# Side-chain replacements in a minibinder against a class IV adenylate cyclase

The starting design was a 64-residue minibinder with three helices, modelled against the class IV adenylate cyclase of Paenibacillus hemerocallicola.

Target sequence: MDQGGDFAMKVALRREAKYFCNDFPAVRIILAELGAEYVAVKKQTDTVFTRYDSSGRTTSGRIKARTEEDGRCLVYVYDRSSNESTVEFEYYEFRDEQIVSMLQSLLGEPVIVVKEREIWTLHHLIFHLDTVEEIGTLFEVEAIGHADMVDWNACMDRIQPYLTGKIEGSNEDLVRAGRVEYDDGDASRRA

Starting design: MTDKELEDLFLQFVIKLLEILNPYPGYKEKAKAVVKKVMSNPEFMEDLREALERIKAKLDAMDN

In silico complex, binder last:
Amino acid sequence: MDQGGDFAMKVALRREAKYFCNDFPAVRIILAELGAEYVAVKKQTDTVFTRYDSSGRTTSGRIKARTEEDGRCLVYVYDRSSNESTVEFEYYEFRDEQIVSMLQSLLGEPVIVVKEREIWTLHHLIFHLDTVEEIGTLFEVEAIGHADMVDWNACMDRIQPYLTGKIEGSNEDLVRAGRVEYDDGDASRRA
Amino acid sequence: MTDKELEDLFLQFVIKLLEILNPYPGYKEKAKAVVKKVMSNPEFMEDLREALERIKAKLDAMDN
Repeated sequence: MDQGGDFAMKVALRREAKYFCNDFPAVRIILAELGAEYVAVKKQTDTVFTRYDSSGRTTSGRIKARTEEDGRCLVYVYDRSSNESTVEFEYYEFRDEQIVSMLQSLLGEPVIVVKEREIWTLHHLIFHLDTVEEIGTLFEVEAIGHADMVDWNACMDRIQPYLTGKIEGSNEDLVRAGRVEYDDGDASRRA
Repeated sequence: MTDKELEDLFLQFVIKLLEILNPYPGYKEKAKAVVKKVMSNPEFMEDLREALERIKAKLDAMDN
């Protein structure tokens, strides 16, 4: 199945949700009350290559090069043949960001997403409090492996009042569109 | 792993990326030229060698 040039780790992502959030201090308090543990804050630059059709939808796979402050660059390869309900990707680690320039010369113009990601965990749940340039402040929850829906629902019942709108697109889609999407009464919000 | 073997392996990786996104006429020739150019940087070549040898060792240990 995965023969030859498959040098990556595969990760199954079962469920995720992403929202605008204007109140990280309140969410941090709730996460601590729920027993979640703070892990780290990371600054990440994602250089994303994908092809869009005329309606702005992705028509092929996605190549994401994530550069972190220590100079480490992680190249994620998402194949269109992957199961849509489970995210599979190949993963490569480089010490030199030169891989990013090479990818750009071959794959064309990327979308750049720069963010600071604050990470918390509780059992199989991962929470991200992200400050994303050109988009805003976002809350993301992921359930990895065999996450219990009871835990997910219990956490989200507490956190939902501080979330201002669900986000259905990727960060790179929002950056490409040129405006931060919001639900606070701006009638010009667009896809 | 020899330099030639490393270059060939990396070229196949780059070709795979192009085929995932959007192959175009001559893409293999362009990939070969770009790979040769970036691998003329010895620091990049050594970083790539270390990364691929780590991954290969993990794969060999798992199922061979």

Binder helix 1 lay across the target's strands and a neighbouring helix, setting L17, L18 and L21 against a hydrophobic patch that included target F49, I63, V77, L106 and L107. Helix 2 followed the target helix at M102 and L106, while helix 3 reached target F94, R95, Q98 and I99. All structures were computed, and every statement about binding rests on a prediction of the interface, not on a measurement.

## L17A

With L17A, predicted binding to the target got worse than in the starting design. Binder L17, in helix 1, had rested against target I63 and V77, and the alanine mutant could not be placed reliably on the target. Alanine was probably too short to cover these hydrophobic strand residues, and leucine was kept.

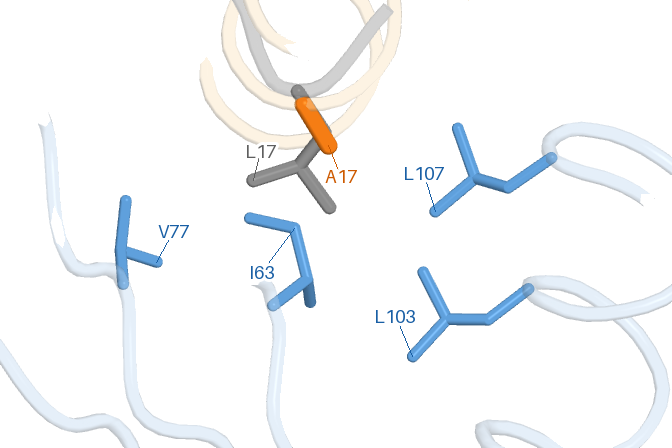
L17A beside target I63, V77, L103 and L107, with the old side chain in gray, the new one in orange and the target's residues in blue. Only one of the repeated predictions is pictured each time, with dashes for its possible hydrogen bonds; a bond that most other predictions lack is treated as absent in the text.

## N41Q

The modelled interface after N41Q was plausibly far less stable than the starting one. Binder N41, in the loop between helices 2 and 3, had made a hydrogen bond to target Q98. Glutamine carries the same amide one carbon farther out, which may have spoiled that bond or the shape of the loop, but the mutant gave no dependable structure to show which.

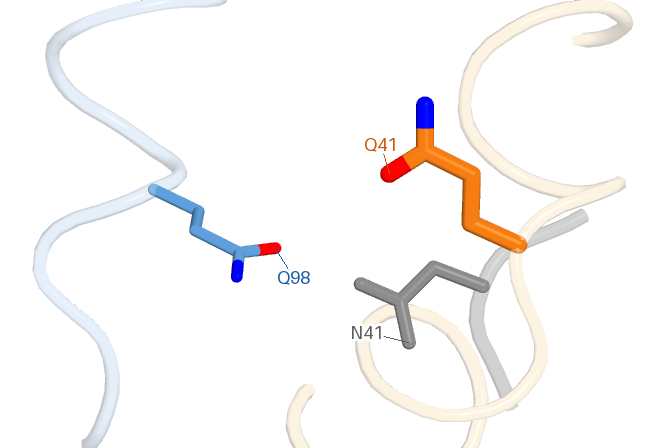
The N41Q replacement next to target Q98.

## K16W

Mutant K16W had a much higher predicted affinity for the target than the starting design. In helix 1, the lysine had formed a salt bridge with target E90, whereas the tryptophan lay against target V77 and Y92. Its broad ring probably buried more nonpolar surface, outweighing the lost charge pair.

Nearby, binder I20 gained a backbone-to-backbone hydrogen bond with target G61, and binder N22 gained a hydrogen bond to the backbone of target T59. N22 no longer leaned on target R51, and binder L52 left target F7. K16W was carried forward as the best design so far.

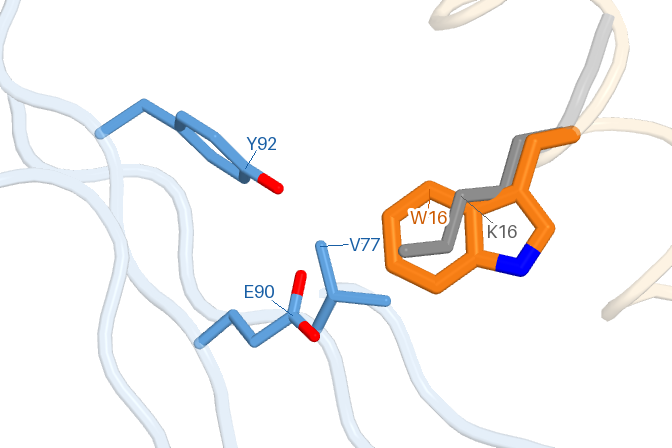
K16W with target V77, E90 and Y92.

## A31D

The effect of A31D was a much looser predicted hold on the target than that of the K16W design. Binder A31, in helix 2, had only grazed target L106, and the mutant's position on the target was uncertain. So light a contact does not explain the loss. A charge at this site may have disturbed the binder's own fold or its approach to the hydrophobic target helix.

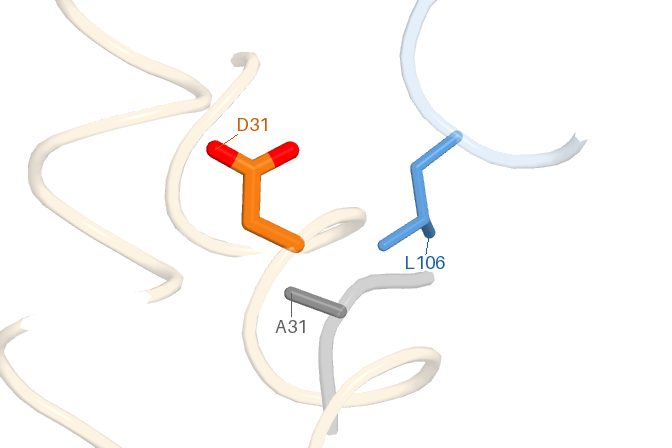
A31D shown with target L106.

## A51V

A51V was predicted to be better than the best design so far. The alanine, in helix 3, had just brushed target E93, while valine reached the rings of target Y92 and F94. Its branched, nonpolar side chain appeared to fill space that alanine had left open.

Farther along the helix, binder R54 settled against target Y92 and binder K58 formed a salt bridge with target E90, although binder L48 drew back from target F94. The replacement was kept alongside K16W.

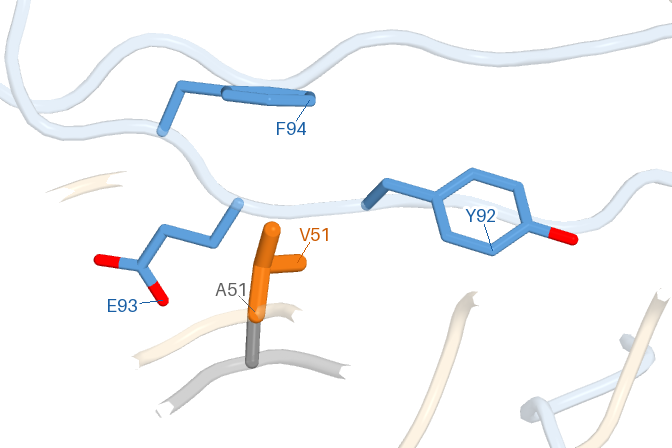
A51V with target Y92, E93 and F94.

## K30T

When it came to K30T, computed binding got worse than in the K16W/A51V design. Binder K30, in helix 2, had lain along target L106 and hydrogen-bonded to the backbone of target S105. Threonine, apparently too short for either job, kept only a faint touch on L106. In helix 3, binder R54 also lost target Y92, and binder K58 lost target E90.

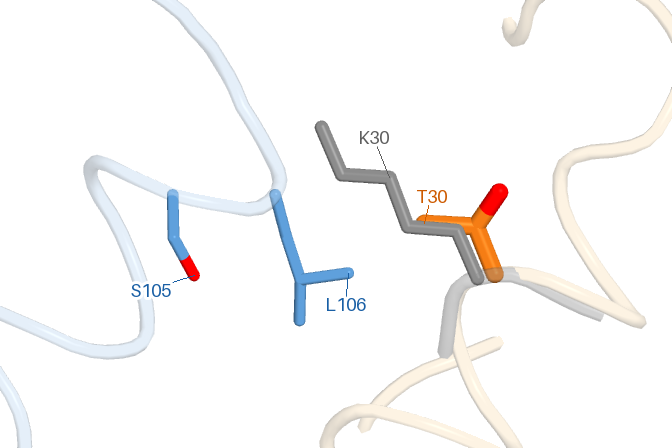
The K30T replacement beside target S105 and L106.

## L48Y

After L48Y, the predicted interface was plausibly much less stable than that of the best design so far. Binder L48, in helix 3, had by then only a marginal contact with target F94, and the tyrosine mutant found no trustworthy binding arrangement. The larger ring and its hydroxyl may have fitted poorly between the binder's helices and the target, though the contacts leave the cause open.

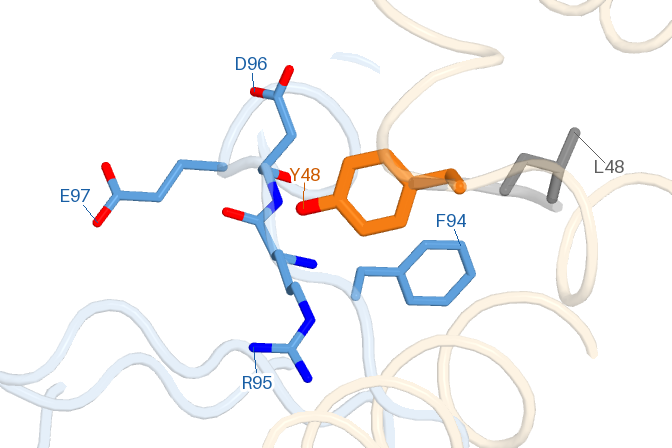
The L48Y mutant laid onto the earlier design's pose, with target F94, R95, D96 and E97.

## K58I

Mutant K58I had a lower expected affinity than the best design so far. Late in helix 3, binder K58 had rested on target E90 and Y92 and paired its charge with E90. Isoleucine made only glancing contact with target M9, and binder D47 slipped away from target D96. The acidic partner probably called for a long, positively charged side chain.

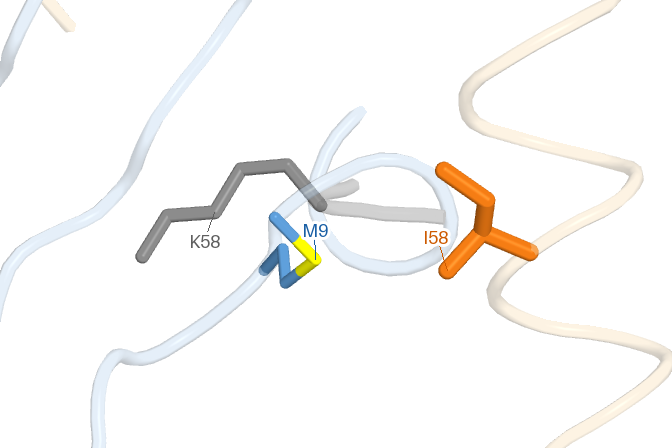
K58I near target M9, with the old binder laid onto the new pose.

## W16L

W16L left the binder's modelled hold on the target far looser than in the best design so far. The tryptophan had covered target V77 and Y92, but leucine kept no consistent contact with the target, and binder R54 also came off Y92. Hydrophobicity alone seemed insufficient at this helix 1 site, where the reach and flat face of the ring probably mattered.

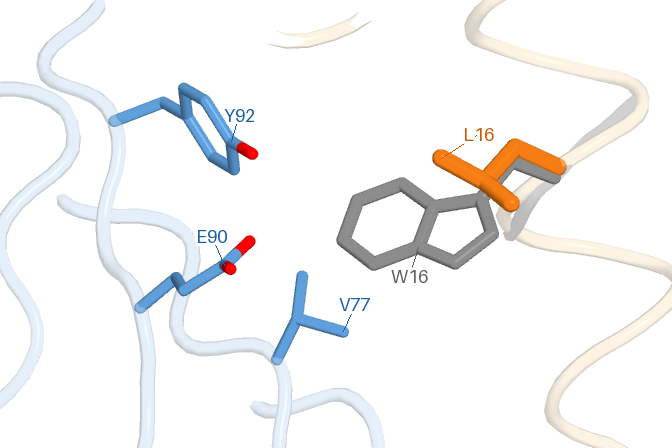
W16L with target V77, E90 and Y92.

## V51L

For V51L, the prediction was worse than for the best design so far. Valine had touched both target Y92 and F94, while leucine kept only F94. Other helix 3 contacts went too: binder D47 with target D96, binder R54 with target Y92, and the salt bridge from binder E50 to target R95. Together with A51V, this suggested a narrow size preference, with alanine falling short and leucine shifting the helix.

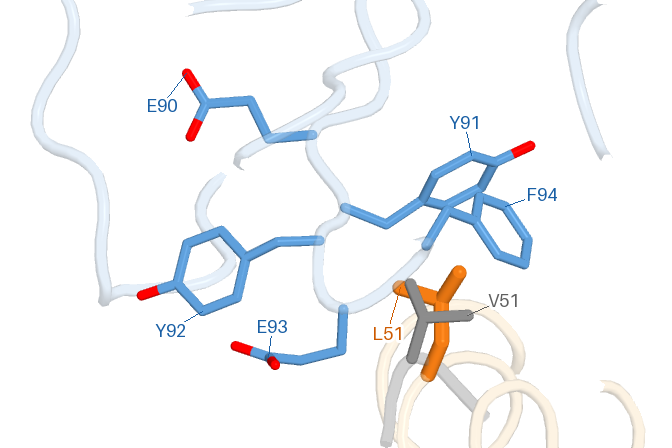
V51L alongside the target stretch from E90 to F94.

## L21D

With L21D, predicted binding got far worse than in the best design so far. At the end of helix 1, binder L21 had nestled among target F49, I63 and L107, with its backbone hydrogen-bonded to target R51. Aspartate made a hydrogen bond to target S60 but kept only L107 of the hydrophobic partners. Binder L17 also lost target V77, and binder R54 lost target Y92. The new bond probably could not repay the cost of putting a charge in a nonpolar pocket.

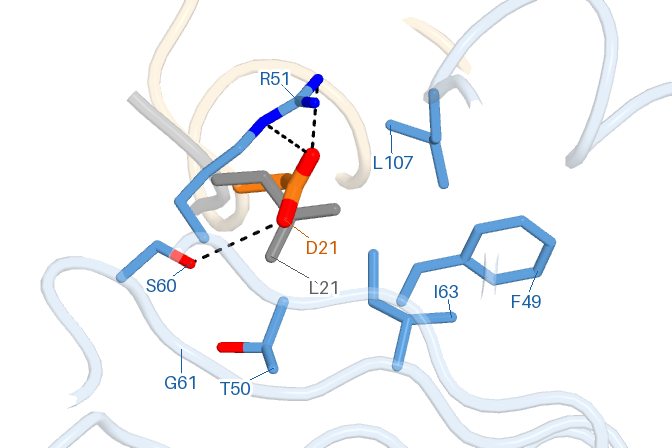
L21D among target F49, R51, S60, I63 and L107.

## F44M

The computed interface after F44M was plausibly far less stable than that of the best design so far. Binder F44, early in helix 3, had sat against target Q98 and I99, and the methionine mutant could not be positioned with confidence. Methionine is also hydrophobic, but it is slimmer and more flexible, so the rigid ring may have been what supported this part of the interface.

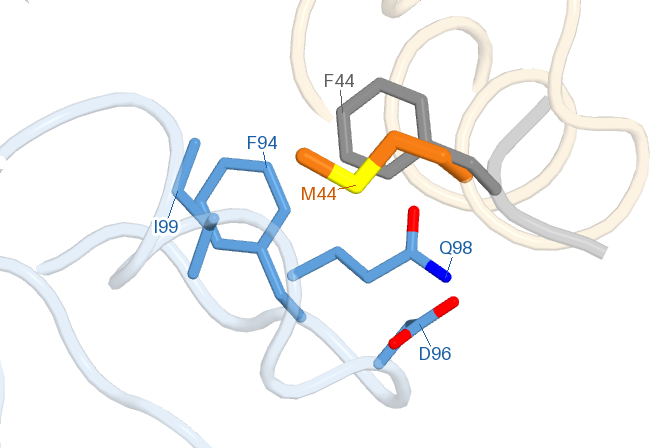
F44M with target F94, D96, Q98 and I99.

## L21F

Mutant L21F had a much lower predicted affinity than the best design so far. Phenylalanine kept leucine's contacts with target F49 and L107 and lay against target T50 and R51, but it lost target I63 and the backbone hydrogen bond to R51. Binder I20 moved from target G61 to V77, while binder V51 and K58 eased off target Y92 and E90, respectively. The ring was probably too bulky for the pocket and altered how the whole binder sat.

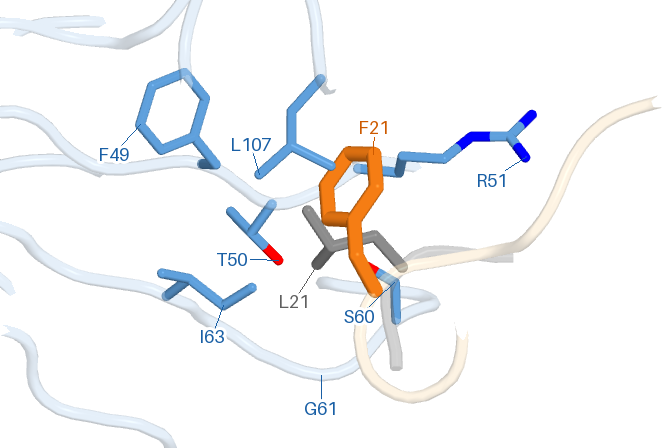
L21F among target F49, T50, R51, I63 and L107.

## K58G

The expected effect of K58G was a far looser hold than that of the best design so far. Glycine gave up the lysine's salt bridge with target E90 and its contact with target Y92, and merely skimmed target F7. Binder D47 lost target D96, and binder R54 lost target Y92. Both replacements at position 58 removed the charge, but glycine may also have frayed helix 3, which would fit its larger penalty.

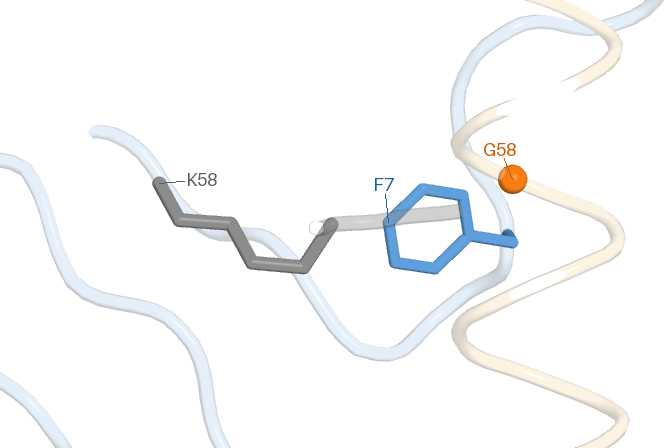
K58G near target F7, with the old binder laid onto the new pose.

## L21V

L21V came out better in the prediction than the best design so far. Valine retained leucine's contacts with target F49, I63 and L107 and added target T50. The backbone hydrogen bond from position 21 to target R51 was gone, but neighbouring binder N22 now lay against R51 and hydrogen-bonded to it. Given the aspartate and phenylalanine results, the pocket seemed to prefer a compact, nonpolar side chain. L21V was carried forward with K16W and A51V.

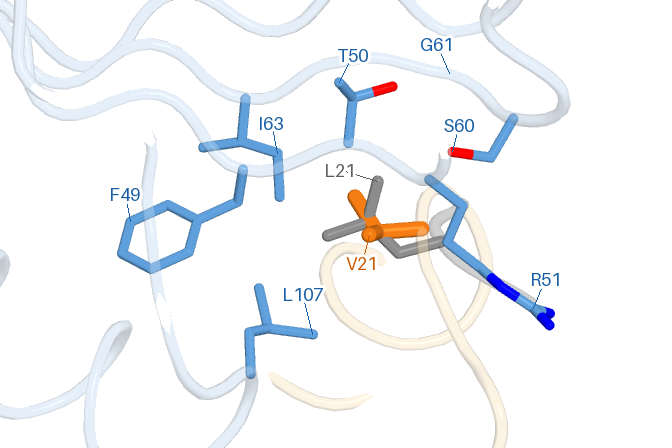
L21V among target F49, T50, R51, I63 and L107.

## V38A

After V38A, the modelled interface was plausibly less stable than that of the K16W/L21V/A51V design. In helix 2, alanine still touched target M102, as valine had, but its surroundings changed. Binder V14 lost M102, and binder N41 lost its hydrogen bond to target Q98. New contacts from binder W16, F44 and L48 to target F7, M102 and F94, respectively, apparently did not compensate. Valine's bulk may have kept its neighbours in position, and it was retained.

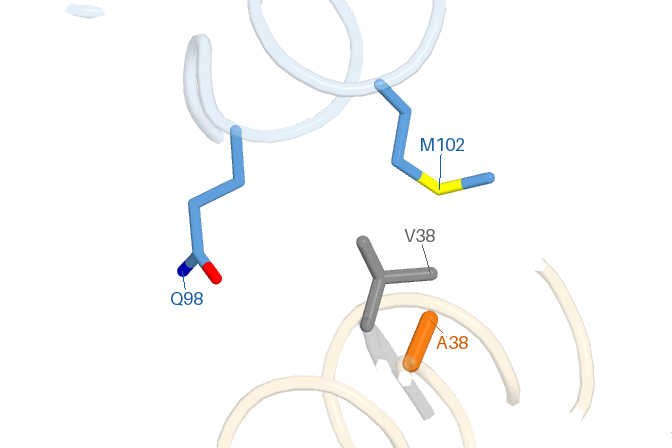
V38A beside target Q98 and M102.

## The final design: K16W, L21V and A51V

The best design overall carried K16W, L21V and A51V. It was predicted to bind far better than the starting design, and its interface was modelled with confidence.

Final design: MTDKELEDLFLQFVIWLLEIVNPYPGYKEKAKAVVKKVMSNPEFMEDLREVLERIKAKLDAMDN

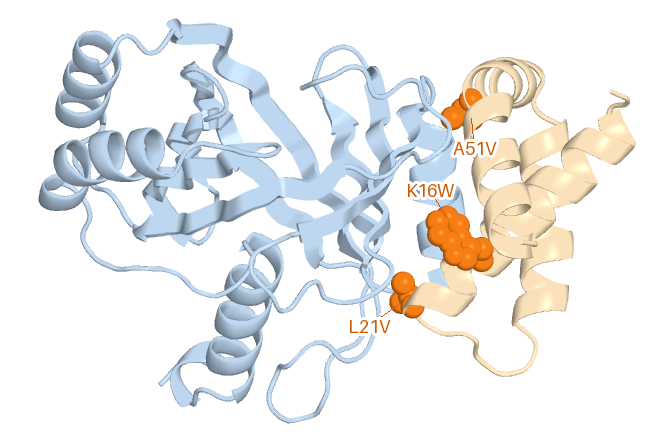
The whole final complex, with the target in pale blue, the binder in pale orange and the side chains that differ from the start as orange spheres.

## What this target wants from a binder

The predictions favored a hydrophobic interface with closely matched side-chain sizes. On binder helix 1, that meant a large aromatic at position 16 over target V77 and Y92, leucine at 17 against target I63 and V77, and a compact valine at 21 among target F49, I63 and L107. On helix 3, they favored phenylalanine at 44 against target Q98 and I99, and valine at 51 against target Y92 and F94. On helix 2, valine at 38 suited target M102.

Around this core, the predictions favored polar side chains of suitable reach: binder K30 for the backbone of target S105, binder N41 for target Q98, and binder K58 for target E90. They disfavored aspartate at binder positions 21 and 31, extra bulk at 21, 48 and 51, and smaller side chains at 16, 17, 30, 38 and 58. Even the conservative-looking N41Q and F44M carried large predicted penalties, so similar chemistry was a poor guide when the shape differed.